# Designing a nanobody against an archaeal zinc beta-ribbon protein

The target is an archaeal PF0610-like protein containing a rubredoxin-like zinc beta-ribbon domain.

Target sequence: MTRCRDIIELLSKQAMTLRELAEWFHADTKELLIDLEHISQIIKPGKLVMDPSVCRTCGYVFKDRENRRRPSKCPKCKAEKVSEPVFSIEI

Starting nanobody (numbered sequentially, not by an antibody scheme): QVQLVESGGGSVQAGGSLRLSCAASGSFISKRNMAWFRQAPGKGREGVAVIRPTSGYADAVKGRFTISQDNAKNTLYLQMNSLKPEDTAMYYCAASRSGILSGDKFSVDEFDYWGQGTQVTVSS

In silico complex, binder last:
């Protein structure tokens, strides 16, 4: 509960990856995924924004908005240079 | 998908000045680390200026170029004074993936968002 409020404040000021959030809060990424899902359901006005992963080799933009984890491989070119999804909050 | 759009390039004689702009939508640039890169013909893309946490400049442009940012307009600027022929290049606006820098702020690998570029040509 308190961590969710802190996440909202932090993501309103800057964009962050799941890994960066985990480092900031000294928390497991599984716990933070639960927090992000909760925030996505309750935040109003405003919204949780996810910039999706992109394959750095071929430019493929991942379309699964429900999967907040970094994909390991591009489905188009099979490269493993896939960017992390980035989260922010817009009010 | 966010787009970065550069403008303000052109041709100028040595000693002249130009001001480049980079526009983005929403509040994008306030949440990222912003930079200018350049690429001269036959060379790799190299860092020119970065804005956060404090402004940093490549040695070749120190004292001549100034990076600045207007968050209300979601716009990044590069003021280029005392231009030299060796400043001739395509200039690119770039943004980091997140607001957190983890590596060398002049590394191309720290930047995932790029504009199409604006050409600057400085004649003798």
């Amino acid at each position: 509960m308190t961590r969710c409020r802190d996440i909202i404040e932090l993501l309103s000021k800057q964009a962050m990856t799941l890994r960066e959030l985990a480092e900031w809060f000294h928390a497991d990424t599984k716990e933070l995924l639960i927090d992000l899902e909760h925030i996505s359901q309750i935040i109003k006005p405003g919204k949780l924004v996810m910039d999706p992963s992109v394959c750095r080799t071929c430019g493929y933009v991942f379309k699964d908005r429900e999967n907040r984890r970094r994909p390991s491989k591009c489905p188009k070119c099979k490269a493993e240079k896939v960017s992390e999804p980035v989260f922010s909050i817009e009010i | 998908q966010v787009q970065l759009v550069e403008s303000g390039g052109g041709s100028v004689q040595a000693g002249g000045s130009l001001r480049l702009s980079c526009a983005a939508s929403g509040s994008f640039i306030s949440k990222r680390n912003m930079a200018w890169f350049r690429q001269a013909p036959g060379k790799g893309r190299e860092g020119v200026a970065v804005i956060r946490p404090t402004s940093g400049y490549a040695d070749a442009v120190k004292g001549r170029f100034t990076i600045s940012q207007d968050n209300a307009k979601n716009t990044l600027y590069l003021q280029m004074n005392s231009l030299k022929p060796e400043d001739t290049a395509m200039y690119y606006c770039a943004a980091s993936r997140s607001g957190i820098l983890s590596g060398d702020k002049f590394s191309v690998d720290e930047f995932d968002y790029w504009g199409q570029g604006t050409q600057v040509t400085v004649s003798s």

All structures and binding effects here are predictions from computer models, not measurements.

## Design 1

The binder's Tyr57 has no steady target contact, while its Ile100, in CDR3, rests on target Met16 and Glu20. Would Y57P and I100Y hurt binding?

Prediction: No, they should help. Tyr100 keeps those contacts and reaches Trp24 on a target helix, so the larger ring plausibly covers more surface. Binder Lys31 and Pro53 gain contacts with target Lys13 and Gln14, respectively, while binder Arg32 leaves Ala15. Pro57 makes no steady contact, but neither substitution is tested alone. Both carry forward in the template, the best design so far.

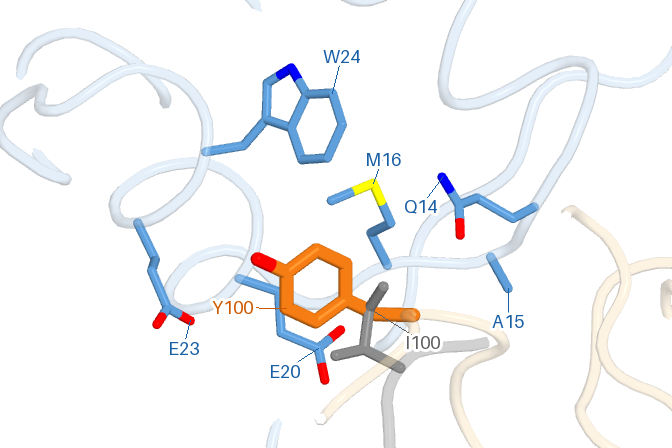
I100Y near target Met16, Glu20 and Trp24, with the old side chain gray, the new one orange and target residues blue. These views use one predicted model apiece and draw its polar contacts as dashes; the text follows the consensus of the predictions, so the two can differ.

## Design 2

In the binder, CDR1's Phe28 lies against target Ala15, Val49, Asp51, Val86 and Ser88, and CDR2's Thr54 touches Gln14. Is a colleague right that F28T with T54V binds more poorly than the template?

Prediction: Yes, binding should weaken. Val54 still touches Gln14, but Thr28 has no steady contact. The likely cost is losing an aromatic ring from a partly hydrophobic patch on the target's strands.

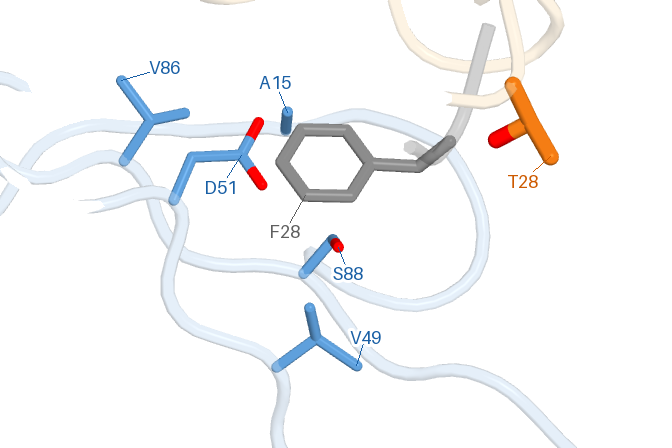
F28T beside target Ala15, Val49, Asp51, Val86 and Ser88.

## Design 3

Binder Ser27 hydrogen-bonds to target Asp51, and binder Gly99 forms a backbone-to-backbone hydrogen bond with Ala15. What happens to affinity with S27D and G99D?

Prediction: Computed affinity falls sharply, and no reliable binding arrangement emerges. Asp27 may repel Asp51, and Asp99 may crowd the closely paired backbones.

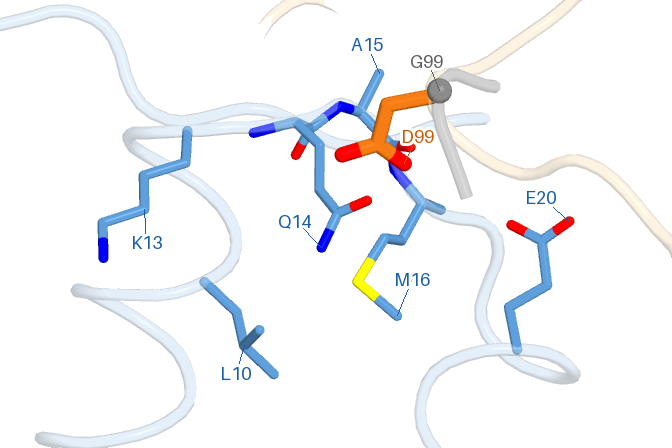
G99D overlaid on the template's pose, near target Gln14, Ala15 and Met16.

## Design 4

In CDR3, binder Ser98 hydrogen-bonds to target Glu20, next to Gly99 and its bond to Ala15. Would S98F and G99Y hurt binding?

Prediction: Yes, badly. The modelled nanobody has no dependable placement. Phenylalanine cannot replace serine's hydroxyl, and two rings probably overfill this close approach.

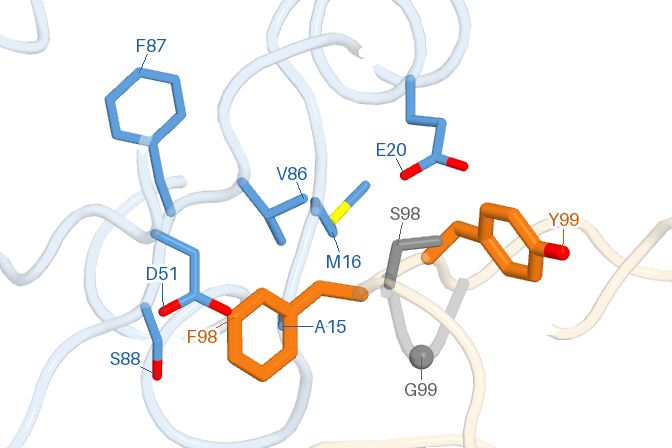
S98F and G99Y overlaid on the template's pose, near target Ala15, Met16 and Glu20.

## Design 5

Binder Phe28 covers the patch around target Val49 and Val86, Pro53 touches Gln14, and Gly99 bonds to Ala15. Is a colleague right to expect weaker binding from F28W, P53V and G99A?

Prediction: Yes, much weaker. Trp28 has no steady contact, and Val53 only grazes Lys13 and Gln14. Ala99 keeps the backbone bond and touches Gln14, while binder Arg32 replaces Lys31 in packing against Ala15. The vacated patch suggests that position 28 needs a particular shape, beyond simply being aromatic.

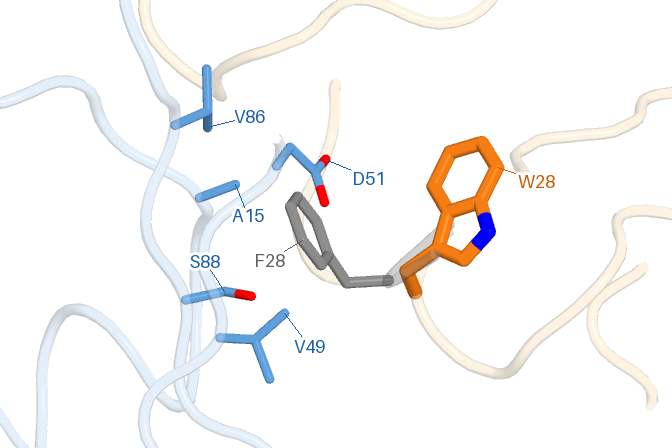
F28W beside target Val49, Asp51 and Val86.

## Design 6

Binder Arg32 forms a salt bridge with target Asp51, and Ser98 bonds to Glu20. How does affinity respond to R32H and S98V?

Prediction: Expected affinity drops steeply, and the binding geometry is uncertain. Histidine is shorter and mostly uncharged, and valine lacks a hydroxyl, so both acidic target residues may lose a partner.

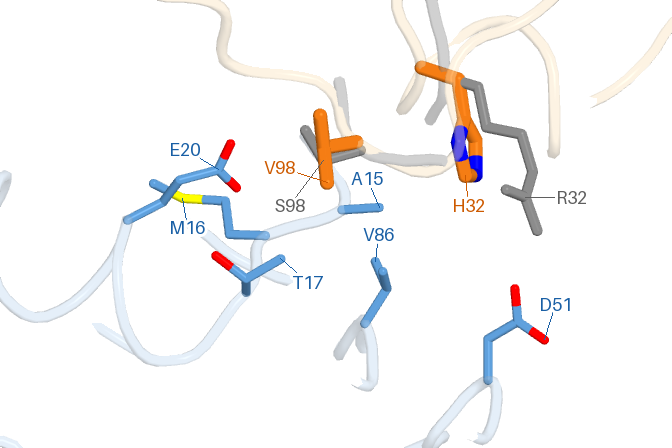
S98V and R32H near target Glu20 and Asp51.

## Design 7

Binder Thr54 touches target Gln14, Gly99 pairs with Ala15, and Tyr113 just brushes Asp51. Would T54V, G99Y and Y113S hurt binding?

Prediction: Yes, severely, with no credible complex modelled. Tyr99 is the main suspect, since Design 4 shares it and fares similarly, though the other substitutions may contribute.

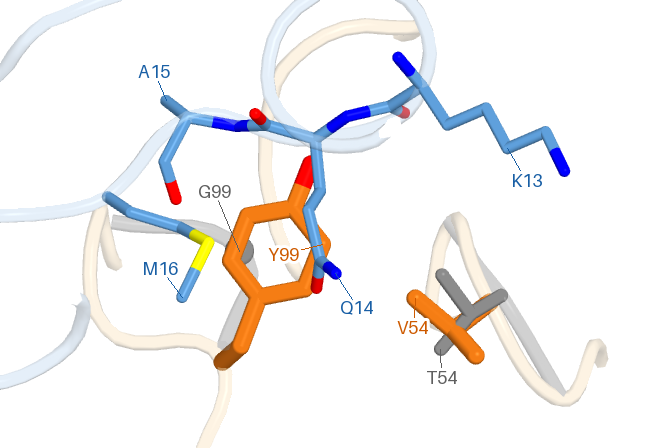
G99Y and T54V overlaid on the template's pose, near target Gln14 and Ala15.

## Design 8

In CDR3, binder Arg97 hydrogen-bonds to the backbone of target Pro52 and Glu84 and lies against Ser83 and Val86. Binder Tyr100 covers Met16, Glu20 and Trp24. Does R97F with Y100K bind more poorly, as a colleague thinks?

Prediction: Yes, far more poorly, and the model finds no convincing fit. Phenylalanine cannot donate arginine's side-chain hydrogen bonds, and lysine may be a poor substitute for a ring against Met16 and Trp24.

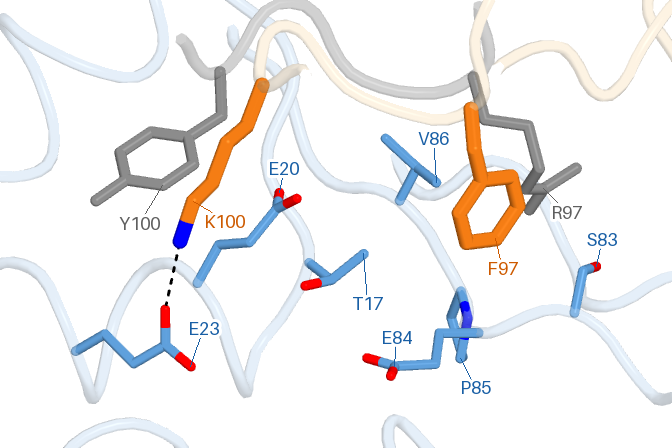
R97F and Y100K near target Glu20, Glu84 and Val86.

## Design 9

Binder Arg97 bonds to the target backbone at Pro52 and Glu84, and Gly99 does so at Ala15. What do R97F and G99Q do to affinity?

Prediction: Modelled affinity falls a long way, and the nanobody cannot be placed reliably. Lost hydrogen bonds at 97 or crowding at 99 could each be responsible.

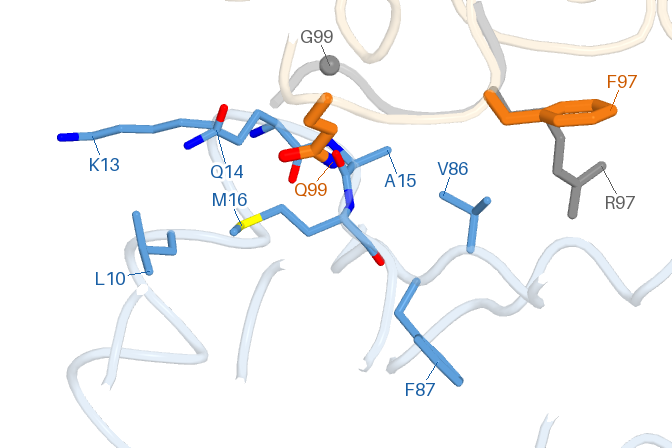
R97F and G99Q overlaid on the template's pose, near target Ala15 and Val86.

## Design 10

In CDR1, binder Lys31 runs along target Ser12 to Ala15 and hydrogen-bonds to Ser88 and the backbones of Ala15 and Ile89. Phe28 covers the Val49 patch, and Ser98 bonds to Glu20. Would F28L, K31L and S98D hurt binding?

Prediction: Yes, greatly. No trustworthy arrangement is found. Leu31 lacks lysine's reach and amino group, Leu28 offers less surface, and Asp98 may repel Glu20.

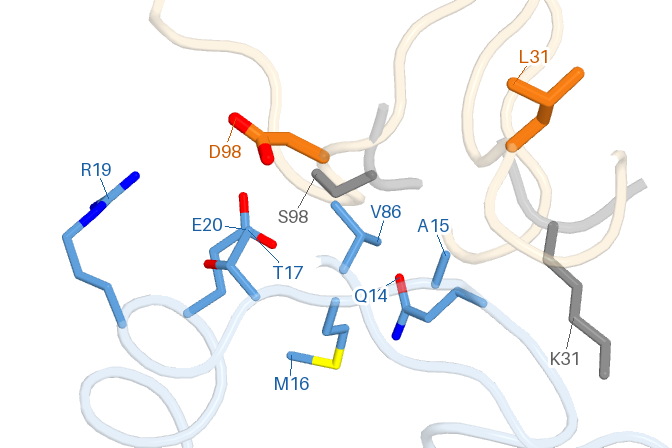
S98D and K31L overlaid on the template's pose, near target Gln14, Ala15 and Glu20.

## Design 11

Binder Thr54 touches target Gln14, while Ala58 in CDR2 and Leu101 in CDR3 have no steady contact. Is a colleague right that T54V, A58L and L101N weaken binding?

Prediction: No, binding should be stronger. Val54 still touches Gln14, and neither Leu58 nor Asn101 engages the target steadily, so the contacts do not explain the gain. All three substitutions join the template. Val54's presence here also supports F28T as the likelier problem in Design 2.

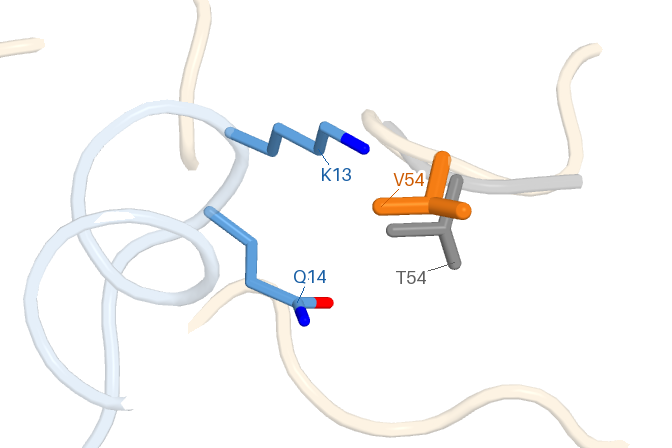
T54V beside target Lys13 and Gln14.

## Design 12

Binder Lys31 links the target's Ser12 to Ala15 stretch with Ser88 and Ile89, and Val54 touches Gln14. What happens to affinity with K31F and V54S?

Prediction: Computed affinity declines sharply, leaving no well-defined complex. A rigid ring probably cannot follow lysine's path or replace its polar tip, and the smaller Ser54 may add to the loss.

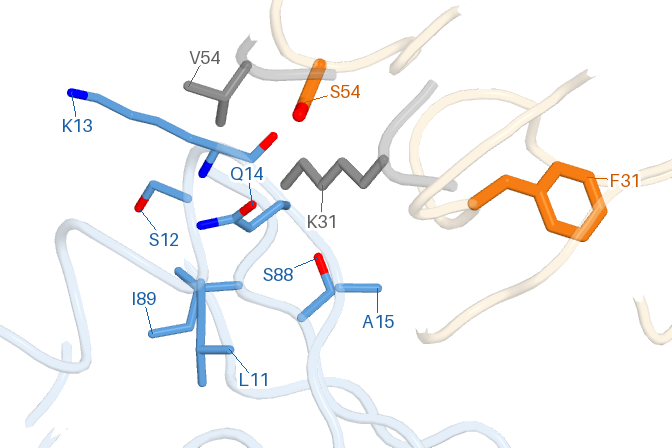
K31F and V54S overlaid on the template's pose, near target Gln14, Ser88 and Ile89.

## Design 13

Binder Phe28 covers the target's Val49 patch, Val54 touches Gln14, and Arg97 bonds to the backbone of Asp51, Pro52 and Glu84. Would F28L, V54F and R97L hurt binding?

Prediction: Yes, heavily. Leu28 touches only Glu90, and Leu97 only Val86. Binder Lys31 gains a bond to Ser12's backbone but loses Lys13 and its bond to Ser88. Phe54 spreads over Leu10, Lys13 and Gln14, yet this extra packing apparently cannot offset the lost anchors.

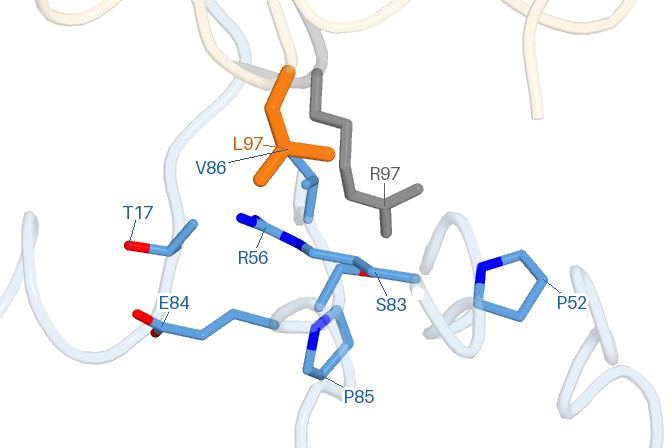
R97L near target Pro52, Glu84 and Val86.

## Design 14

Binder Ser27 and Arg32 both engage target Asp51, and Tyr100 covers Met16, Glu20 and Trp24. Do S27G, R32I and Y100A weaken binding, as a colleague suspects?

Prediction: Yes, by a wide margin. Gly27 has no steady contact, Ile32 only skims Ala15, and Ala100 keeps Met16 and Glu20 but misses Trp24. Binder Phe28 also trades Ala15, Val49 and Asp51 for Glu90, suggesting that CDR1 slips without its polar ties to Asp51.

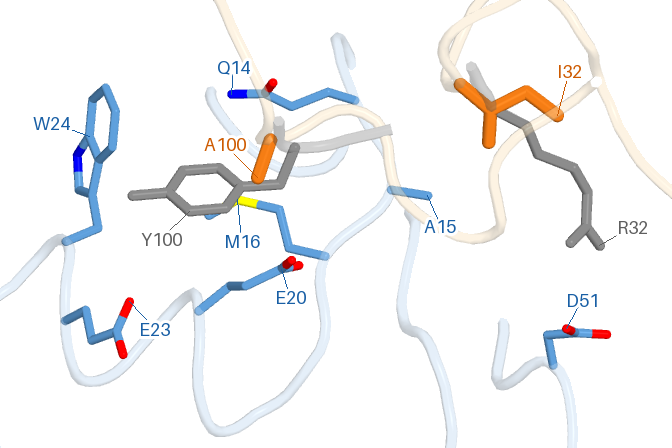
Y100A and R32I near target Met16, Glu20, Trp24 and Asp51.

## Design 15

Binder Pro53 touches target Gln14, and Ser98 bonds to Glu20. How does affinity change with P53V and S98N?

Prediction: Expected affinity falls steeply. Val53 still touches Gln14, Asn98 keeps the Glu20 bond and adds Ala15, and binder Tyr100 gains a backbone hydrogen bond with Gln14. However, binder Phe28 again leaves Ala15, Val49 and Asp51 for Glu90. Either substitution may disturb the overall fit despite preserving local contacts.

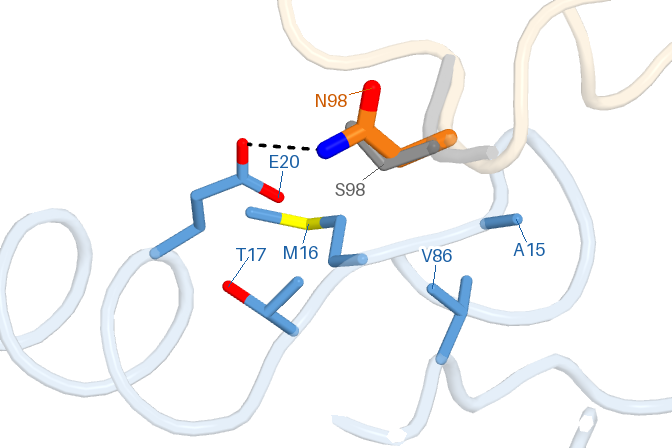
S98N beside target Ala15 and Glu20.

## Design 16

Binder Lys31 reaches from target Ser12 and Ala15 to Ser88 and Ile89, and Pro53 rests on Gln14. Would K31N and P53H hurt binding?

Prediction: Yes, considerably, and the modelled placement is unreliable. Asparagine is polar but probably too short for lysine's role, while losing proline may loosen CDR2.

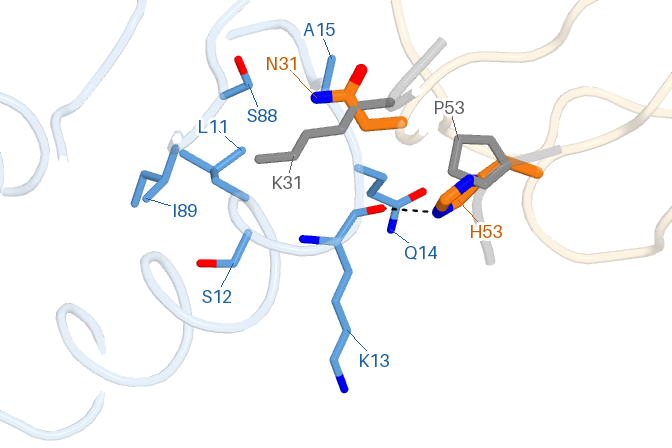
K31N and P53H near target Gln14, Ser88 and Ile89.

## Design 17

Binder Arg97 bonds to the target backbone at Asp51, Pro52 and Glu84, and Gly99 pairs with Ala15. Is a colleague right that R97I with G99N binds more poorly?

Prediction: Yes, far more poorly, with no clear binding arrangement. Isoleucine's side chain cannot hydrogen-bond, and asparagine may crowd the backbone pairing.

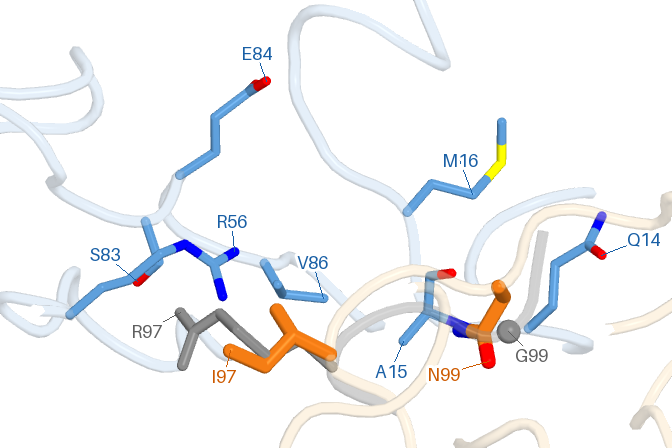
R97I and G99N overlaid on the template's pose, near target Ala15, Glu84 and Val86.

## The final design

Design 11 is the best overall, carrying T54V, Y57P, A58L, I100Y and L101N. It is predicted to bind far better than the starting nanobody, with moderate confidence in the modelled interface.

Final sequence: QVQLVESGGGSVQAGGSLRLSCAASGSFISKRNMAWFRQAPGKGREGVAVIRPVSGPLDAVKGRFTISQDNAKNTLYLQMNSLKPEDTAMYYCAASRSGYNSGDKFSVDEFDYWGQGTQVTVSS

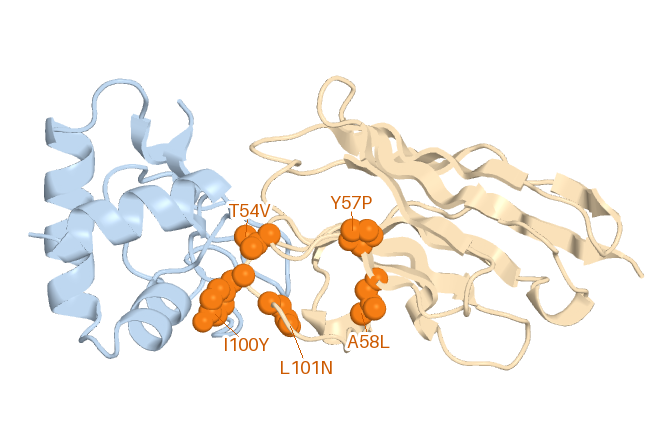
The final complex, with the target pale blue, the binder pale orange and side chains that differ from the start as orange spheres.

## What this target wants

Because substitutions always come in groups, these preferences are inferences.

In CDR1, the predictions favor phenylalanine at 28 for the target's Val49 and Val86 patch, and a long, flexible lysine at 31 to reach Ser88 and Ile89. Target Asp51 suits a small hydrogen-bond donor at binder position 27 and a positive arginine at 32. In CDR2, they favor proline at 53 and accept valine at 54, both against target Gln14.

In CDR3, they favor arginine at 97 for bonding to the target backbone, serine at 98 facing Glu20, glycine at 99 against Ala15, and tyrosine at 100 reaching Trp24. Binder Asp112 adds a salt bridge to target Arg56, though no design tests it.

The predictions argue against enlarging positions 98 and 99, replacing Lys31, Arg32 or Arg97 with hydrophobic residues, placing acids opposite target Asp51 or Glu20, and any change that draws Phe28 off its patch.